Researcher: The target is methylated-DNA-protein-cysteine methyltransferase related protein.

Target sequence: MEKPDSEPGEVPKHAAPSQPTASQTERCTALYAALAQVPAGCVVSYGELAAHAGLGRAARWVGRILSQLPDGTTLPWHRVICAGGRLGLPTGSHAGAEQRCRLRDEGVPVHNDRVDMPRYGWRPTEHSG

Starting minibinder: QSDEELEELLVEILAAIYLLFGGEDGEEVFERYFRRNGISERTARRLLAKARKKFRKYARKRKKKKR

The predicted pose of the binder on its target:
Amino acid sequence: MEKPDSEPGEVPKHAAPSQPTASQTERCTALYAALAQVPAGCVVSYGELAAHAGLGRAARWVGRILSQLPDGTTLPWHRVICAGGRLGLPTGSHAGAEQRCRLRDEGVPVHNDRVDMPRYGWRPTEHSG
Amino acid sequence: QSDEELEELLVEILAAIYLLFGGEDGEEVFERYFRRNGISERTARRLLAKARKKFRKYARKRKKKKR
């Protein structure tokens, strides 16, 4: 019966969770690679990002992994939102406020915690460029 | 858009993986990834060195989390 790491600010003696398999590392690499491809001015849902990364139906897992990204990362986590266009991060949270700010700076309007997915949704299926 | 931008994204990805898994145990997976993508051994060493430096910076920020 192990408690999650619920002690913020404590330095982990061994910051290693369960030993990662090669499959776990490859899945996380694929996810981050897919994330890096989302252009400025576009958004994608957690589930769509999982599909683009070849991970199947893994929206919850994607959200968990993206929450681990460090402050100051250049990986565009702010472009990932809930299906249907709703922002999943609360306005009152630091991450939620940053997400909204960065989306607006990229020309993606955010109204009532929503983005117009038909207009701003990323469609990477164009194969003849 | 440029090769430099692509390398910076790859370094960011590698640093995030280091931070997520806490160390060097994943390096054989990175070696396999580099081979699959046609990245030379010399370039791989340079990218890993950059990623370790960035990982250390992020780890320090995480420990000093405030403001």

Modeller: All structures and outcomes here are computed, with effects judged from interface scores and not from experiments.

Researcher: What does p.Glu12Asn/p.Ala16Leu do in the binder's first helix?

Modeller: It is far inferior by the score to the starting design, our reference. Originally, Glu12 hydrogen-bonds to target Thr73 and the Thr74 backbone, while Ala16 rests against target Tyr32. The variant has no reliable pose, and neither mutation can be blamed alone.

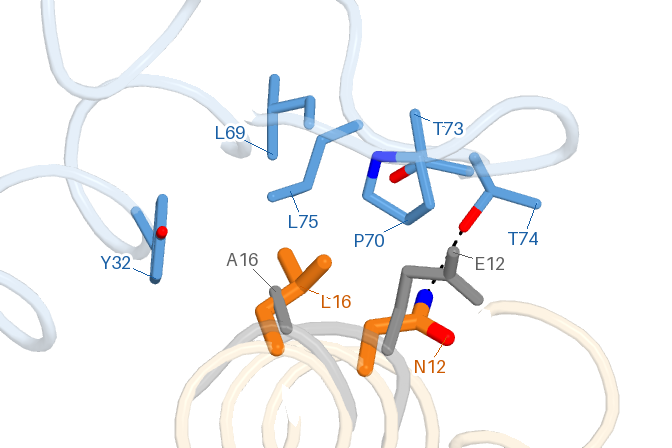
Binder p.Glu12Asn/p.Ala16Leu, with old side chains gray, new ones orange, and target residues including Tyr32, Thr73 and Thr74 blue. Only one of the repeated predictions is pictured each time, with dashes for its possible hydrogen bonds; the text goes by what most predictions agree on, which may be fewer bonds.

Researcher: And p.Ala16Gln/p.Phe30Leu/p.Tyr33Arg/p.Arg62Trp, across all three helices?

Modeller: Also far inferior, with no dependable placement. In the reference, Ala16, Phe30 and Tyr33 meet target Tyr32, Thr25 and Thr29 respectively, and Arg62 hydrogen-bonds to the target's Gln68 backbone. Putting polar groups into packed positions may be costly.

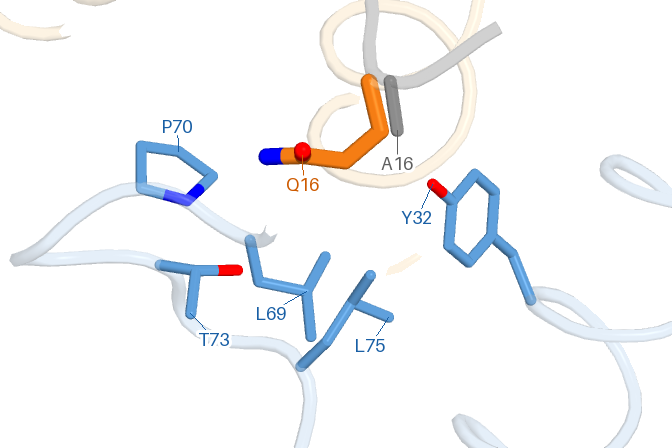
Binder p.Ala16Gln beside target Tyr32, Leu69, Pro70 and Leu75.

Researcher: How about p.Glu12Arg/p.Leu20Tyr/p.Tyr58His/p.Arg62Met?

Modeller: By the score it is far inferior. It reverses the charge facing target Thr73 and enlarges first-helix Leu20, which nestles against target Cys28, Ile65 and Gln68. It also replaces the third-helix partners of target Pro70 and Gln68. The pose is too uncertain to show which matters.

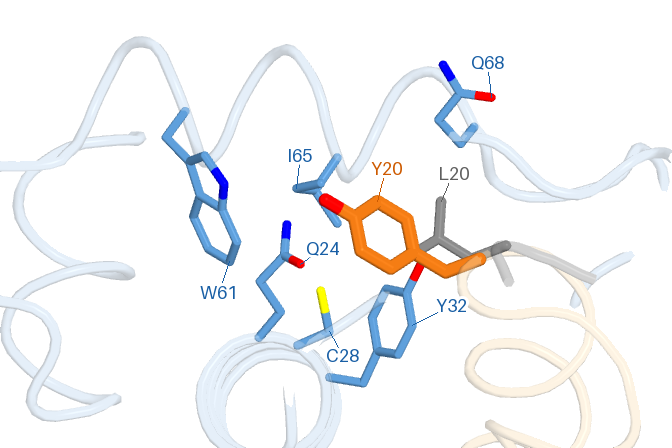
Binder p.Leu20Tyr, laid onto the earlier pose, near target Cys28, Ile65 and Gln68.

Researcher: What happens with p.Leu20Phe/p.Asp25Ala?

Modeller: That pair is far inferior too, and cannot be placed confidently. Second-helix Asp25 only grazes target Gln19, so a poor fit of phenylalanine's rigid ring in the leucine's place is plausible, though unproven.

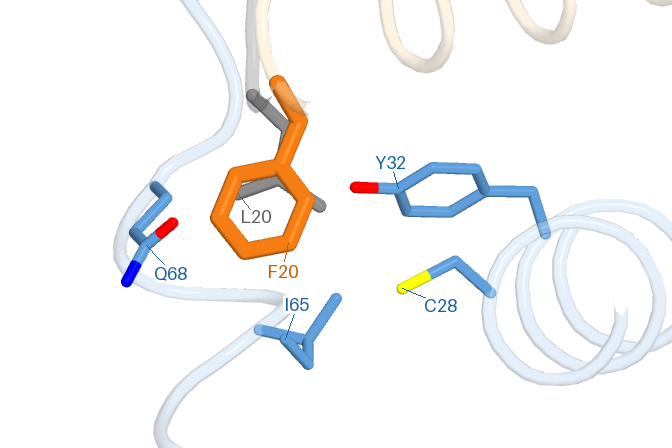
Binder p.Leu20Phe with target Cys28, Tyr32, Ile65 and Gln68.

Researcher: The next round is p.Ile17Val/p.Ala49Arg.

Modeller: It is superior by the score and becomes the reference. In the first helix, the smaller Val17 keeps target Tyr32 and trades Cys28 for Thr29, which binder Tyr33 stops contacting. Third-helix position 49 has no consistent target partner before or after. Repacking may help, but the mutations' effects cannot be separated.

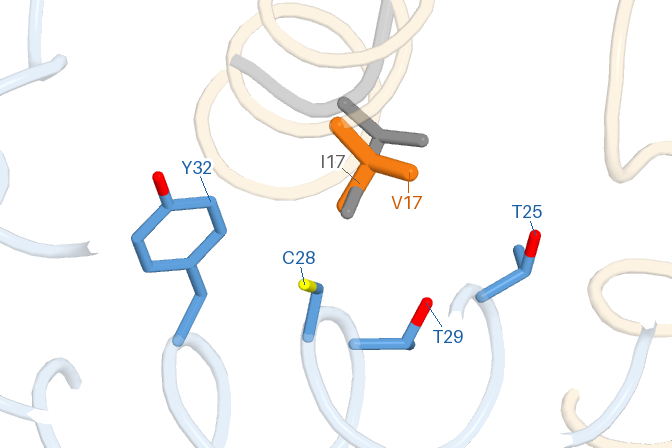
Binder p.Ile17Val near target Cys28, Thr29 and Tyr32.

Researcher: What about adding p.Leu9Asn/p.Lys61Arg?

Modeller: The result is superior, and both carry forward. First-helix position 9 skims target Ala36 either way, while third-helix Arg61 newly brushes target Asp71, an opposite charge. Elsewhere, binder Val17 gains target Cys28, and binder Phe30 settles against target Thr25. The light contacts at the mutated positions explain little.

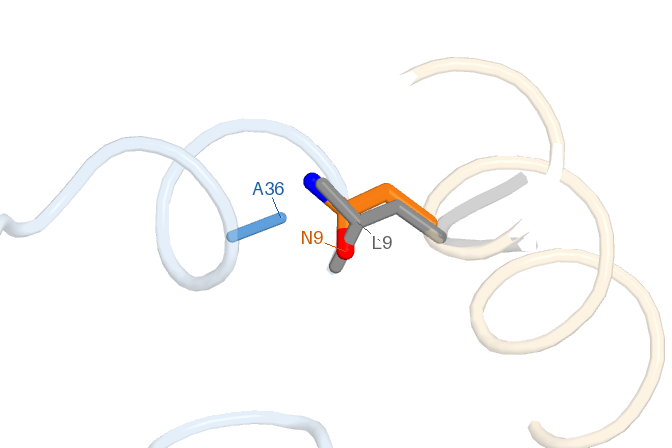
Binder p.Leu9Asn beside target Ala36.

Researcher: And p.Glu12Arg/p.Leu19Thr/p.Glu24Ala?

Modeller: Far inferior by the score, without a trustworthy pose. In the reference, Leu19 lies against target Pro70, and Glu24 hardly reaches target Gln19. Arginine's side chain cannot accept hydrogen bonds from the target's threonine loop as glutamate can, which may contribute.

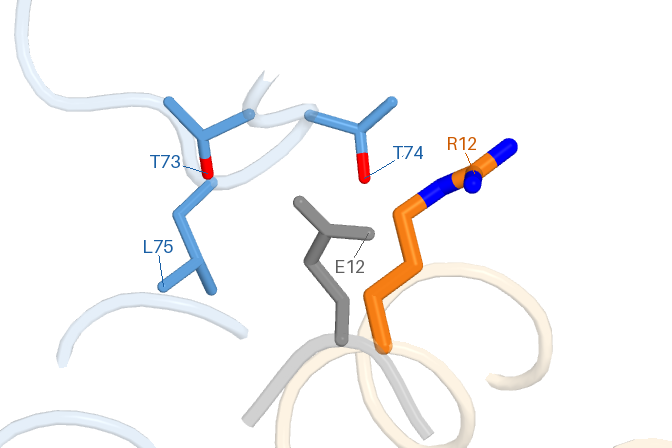
Binder p.Glu12Arg with target Thr73, Thr74 and Leu75.

Researcher: How does p.Phe21Trp/p.Glu28Tyr/p.Tyr58His fare?

Modeller: It is far inferior to the reference, and its placement is unresolved. First-helix Phe21 normally sits among target Pro20, Gln24, Thr25 and Cys28, where tryptophan may be too bulky. However, binder Tyr58, against target Pro70, changes too, as does Glu28, which has no regular partner.

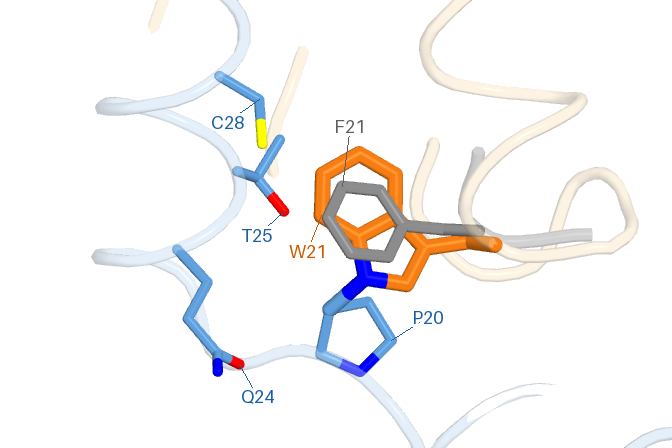
Binder p.Phe21Trp among target Pro20, Gln24, Thr25 and Cys28.

Researcher: What comes of p.Ala16Val/p.Arg62Glu?

Modeller: The score is about level, so the reference stays. Val16 adds target Pro70 to Tyr32, and binder Asn9 closes on target Ala36. Glu62 gives up the bond to target Gln68, and binder positions 17, 20 and 21 shed some packing. Gains and losses may cancel.

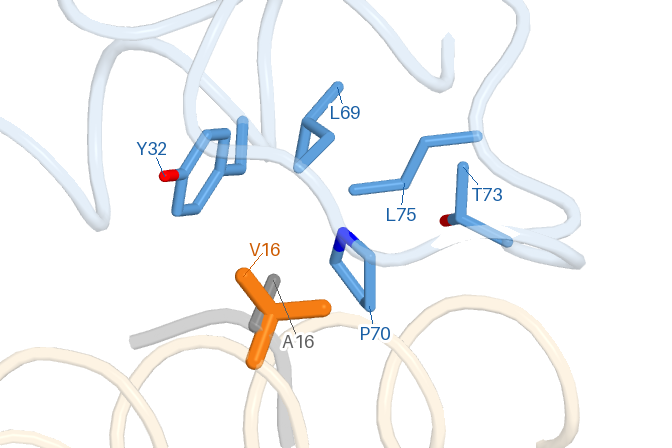
Binder p.Ala16Val near target Tyr32 and Pro70.

Researcher: And p.Glu12Ile/p.Phe21Ile?

Modeller: This round is far inferior, with no credible pose. Isoleucine offers neither Glu12's hydrogen bonds to the target loop nor Phe21's flat ring against target Gln24 and Cys28. Either loss could be responsible.

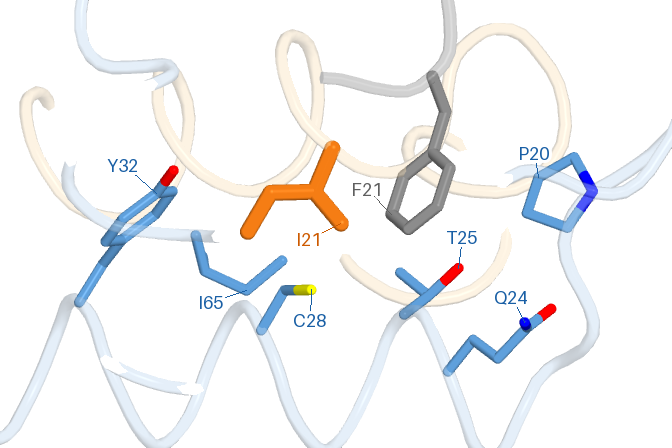
Binder p.Phe21Ile, laid onto the earlier pose, near target Gln24, Thr25 and Cys28.

Researcher: What about p.Glu12Ser/p.Ile13Leu/p.Arg62Lys?

Modeller: Again far inferior, and the new contacts are uncertain. Serine may be too short to bridge to target Thr73 and Thr74. Yet leucine also reshapes the side chain against target Tyr32 and Ala33, and lysine replaces the donor to target Gln68.

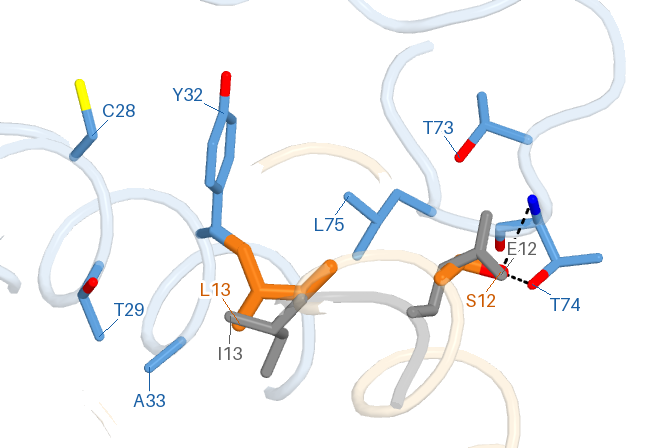
Binder p.Glu12Ser/p.Ile13Leu with target Tyr32, Ala33, Thr73 and Thr74.

Researcher: How does p.Ala16Ile/p.Phe21His/p.Arg62Glu compare?

Modeller: It is superior by the score, making it the new reference. The pose shifts, and Ile16 reaches beyond target Tyr32 to Leu69, Pro70 and Leu75, apparently filling a hydrophobic hollow. His21 keeps target Thr25 and Cys28 and hydrogen-bonds to Tyr32. Glu62 loses the bond to target Gln68 and only grazes Pro70 and Asp71, while binder Val17 and Leu20 lose some packing. Since p.Arg62Glu also appears in the level round with Val16, Ile16, His21 or both probably supply the gain.

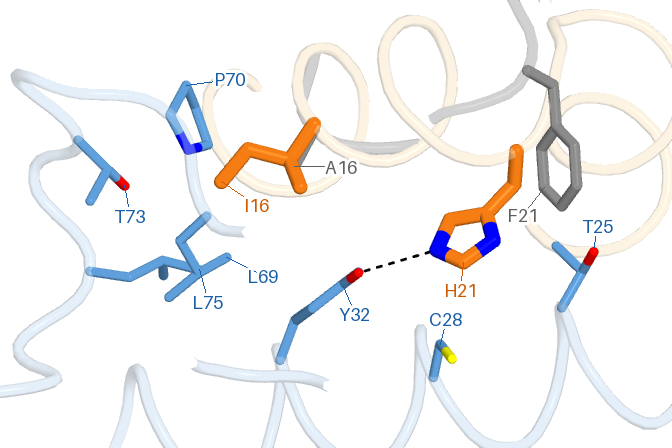
Binder p.Ala16Ile/p.Phe21His, with the old binder laid onto the new pose, near target Cys28, Tyr32, Leu69, Pro70 and Leu75.

Researcher: Next is p.Arg32Trp/p.Leu48Arg.

Modeller: The score is essentially unchanged, and neither is kept. Second-helix Arg32's salt bridge to target Glu26 disappears, and third-helix position 48 has no lasting target contact either way. The pose shifts, bringing binder Tyr58 against target Gly72 and Thr73, perhaps in compensation.

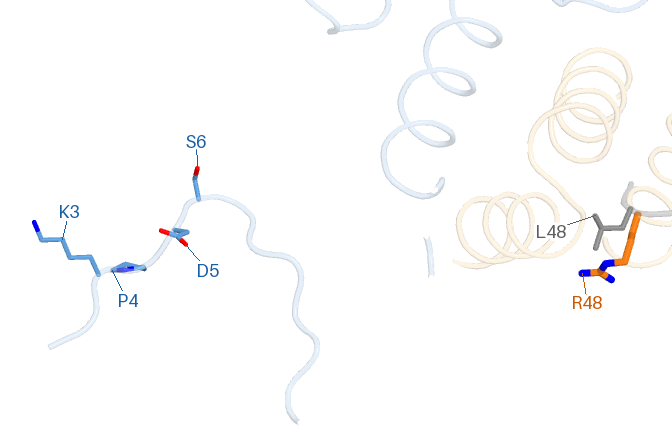
Binder p.Leu48Arg with target Lys3, Pro4, Asp5 and Ser6.

Researcher: And p.Leu10Tyr/p.Leu14Phe/p.Leu20His/p.Tyr33Phe?

Modeller: That set is superior by the score, and all four join the reference. In a shifted pose, His20 retains leucine's contact with target Gln68 and adds a hydrogen bond to its backbone. Phe33 picks up target Thr29, while binder His21 loses its bond to target Tyr32. First-helix positions 10 and 14 still make no persistent target contact. Histidine's small, polar ring may suit this backbone edge better than phenylalanine or tyrosine, but its contribution is not isolated.

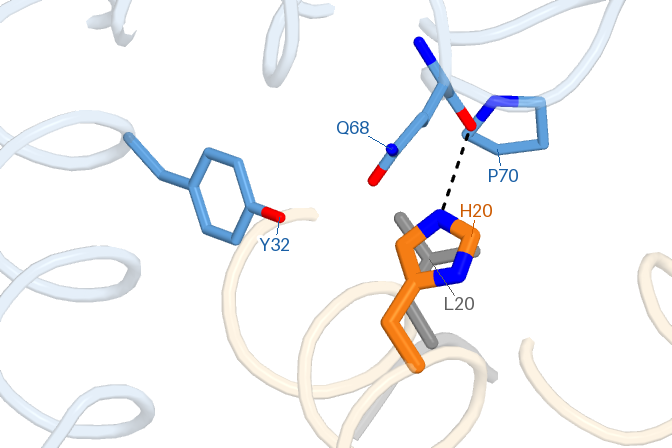
Binder p.Leu20His beside target Tyr32, Gln68 and Pro70.

Researcher: What does p.Gln1Met/p.Asp25Glu do?

Modeller: It roughly ties with the reference, which stands. At the binder's tip, Met1 loses glutamine's hydrogen bond to the target's Ala36 backbone, while the longer Glu25 gains one to target Thr25, possibly an even trade.

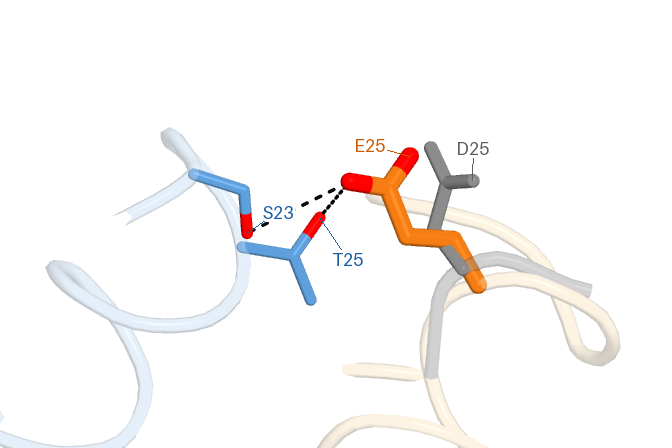
Binder p.Asp25Glu, with the old binder laid onto the new pose, near target Ser23 and Thr25.

Researcher: And p.Arg32Asp/p.Arg36Val, in the second helix?

Modeller: Comparable by the score, and not carried forward. Both salt bridges to target Glu26 vanish, and Asp32 puts a like charge beside it. Binder Val17 regains target Thr29, while binder Gln1 loses its hydrogen bond. The bridges seem to add little, perhaps because water competes for these charges.

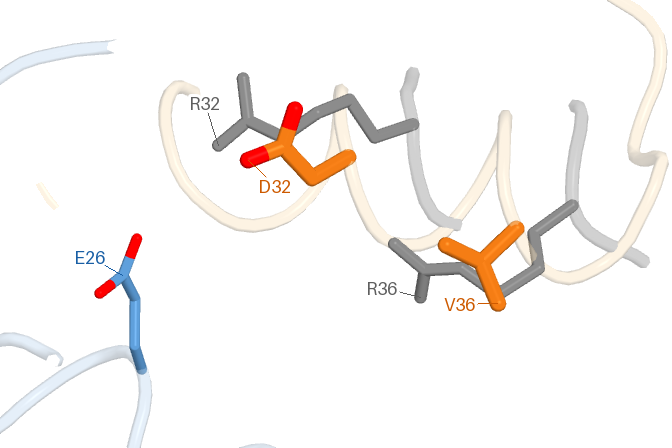
Binder p.Arg32Asp/p.Arg36Val beside target Glu26.

Researcher: How about p.Asp25Glu/p.Phe30Arg?

Modeller: It is on a par with the reference, which remains. Neither new side chain holds a target contact, so Glu25's earlier hydrogen bond does not recur, and binder Phe30 is already disengaged in the reference. Binder Phe14 gains target Thr29 without evident benefit.

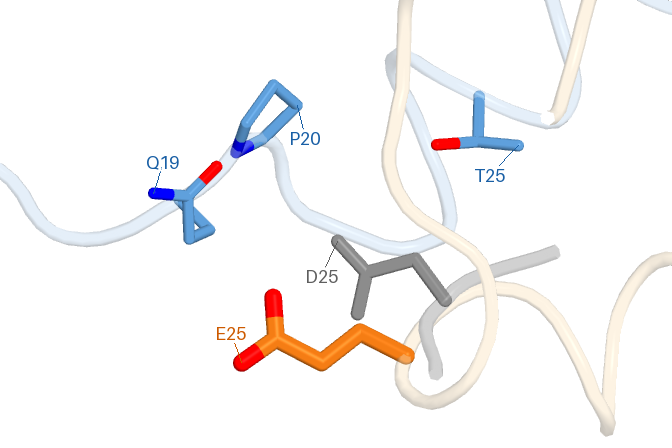
Binder p.Asp25Glu with target Gln19, Pro20 and Thr25.

Researcher: Which design is best overall?

Modeller: The one completed by p.Leu10Tyr/p.Leu14Phe/p.Leu20His/p.Tyr33Phe, which also carries p.Ile17Val/p.Ala49Arg, p.Leu9Asn/p.Lys61Arg and p.Ala16Ile/p.Phe21His/p.Arg62Glu. It is far superior to the start by the score, with a confidently predicted interface.

Final sequence: QSDEELEENYVEIFAIVYLHHGGEDGEEVFERFFRRNGISERTARRLLRKARKKFRKYARREKKKKR

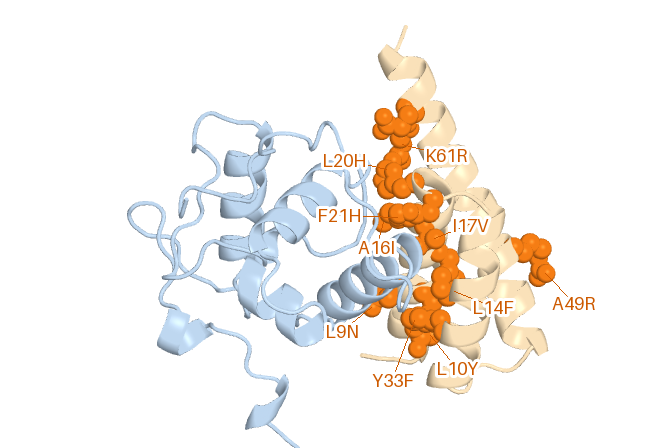
The final complex, with the target pale blue, the binder pale orange and side chains that differ from the start as orange spheres.

Researcher: So what does this target want from a binder?

Modeller: The predictions favor an interface carried by the binder's first helix. Glu12 hydrogen-bonds to target Thr73 and Thr74, while aliphatic Ile13, Ile16, Val17 and Leu19 cover the patch around target Tyr32 and Pro70. Compact histidines at 20 and 21 meet target Gln68 and Cys28 respectively. In support, binder Val29 and Phe33 cover target Thr29, binder Tyr58 rests on target Pro70, and binder Arg61 and Lys65 engage target Asp71. The salt bridges to target Glu26 look dispensable.

The predictions argue against replacing binder Glu12, since every variant doing so is far inferior. They also suggest avoiding leucine or glutamine at 16, phenylalanine or tyrosine at 20, tryptophan or isoleucine at 21, and histidine at 58, although each appears only alongside other mutations.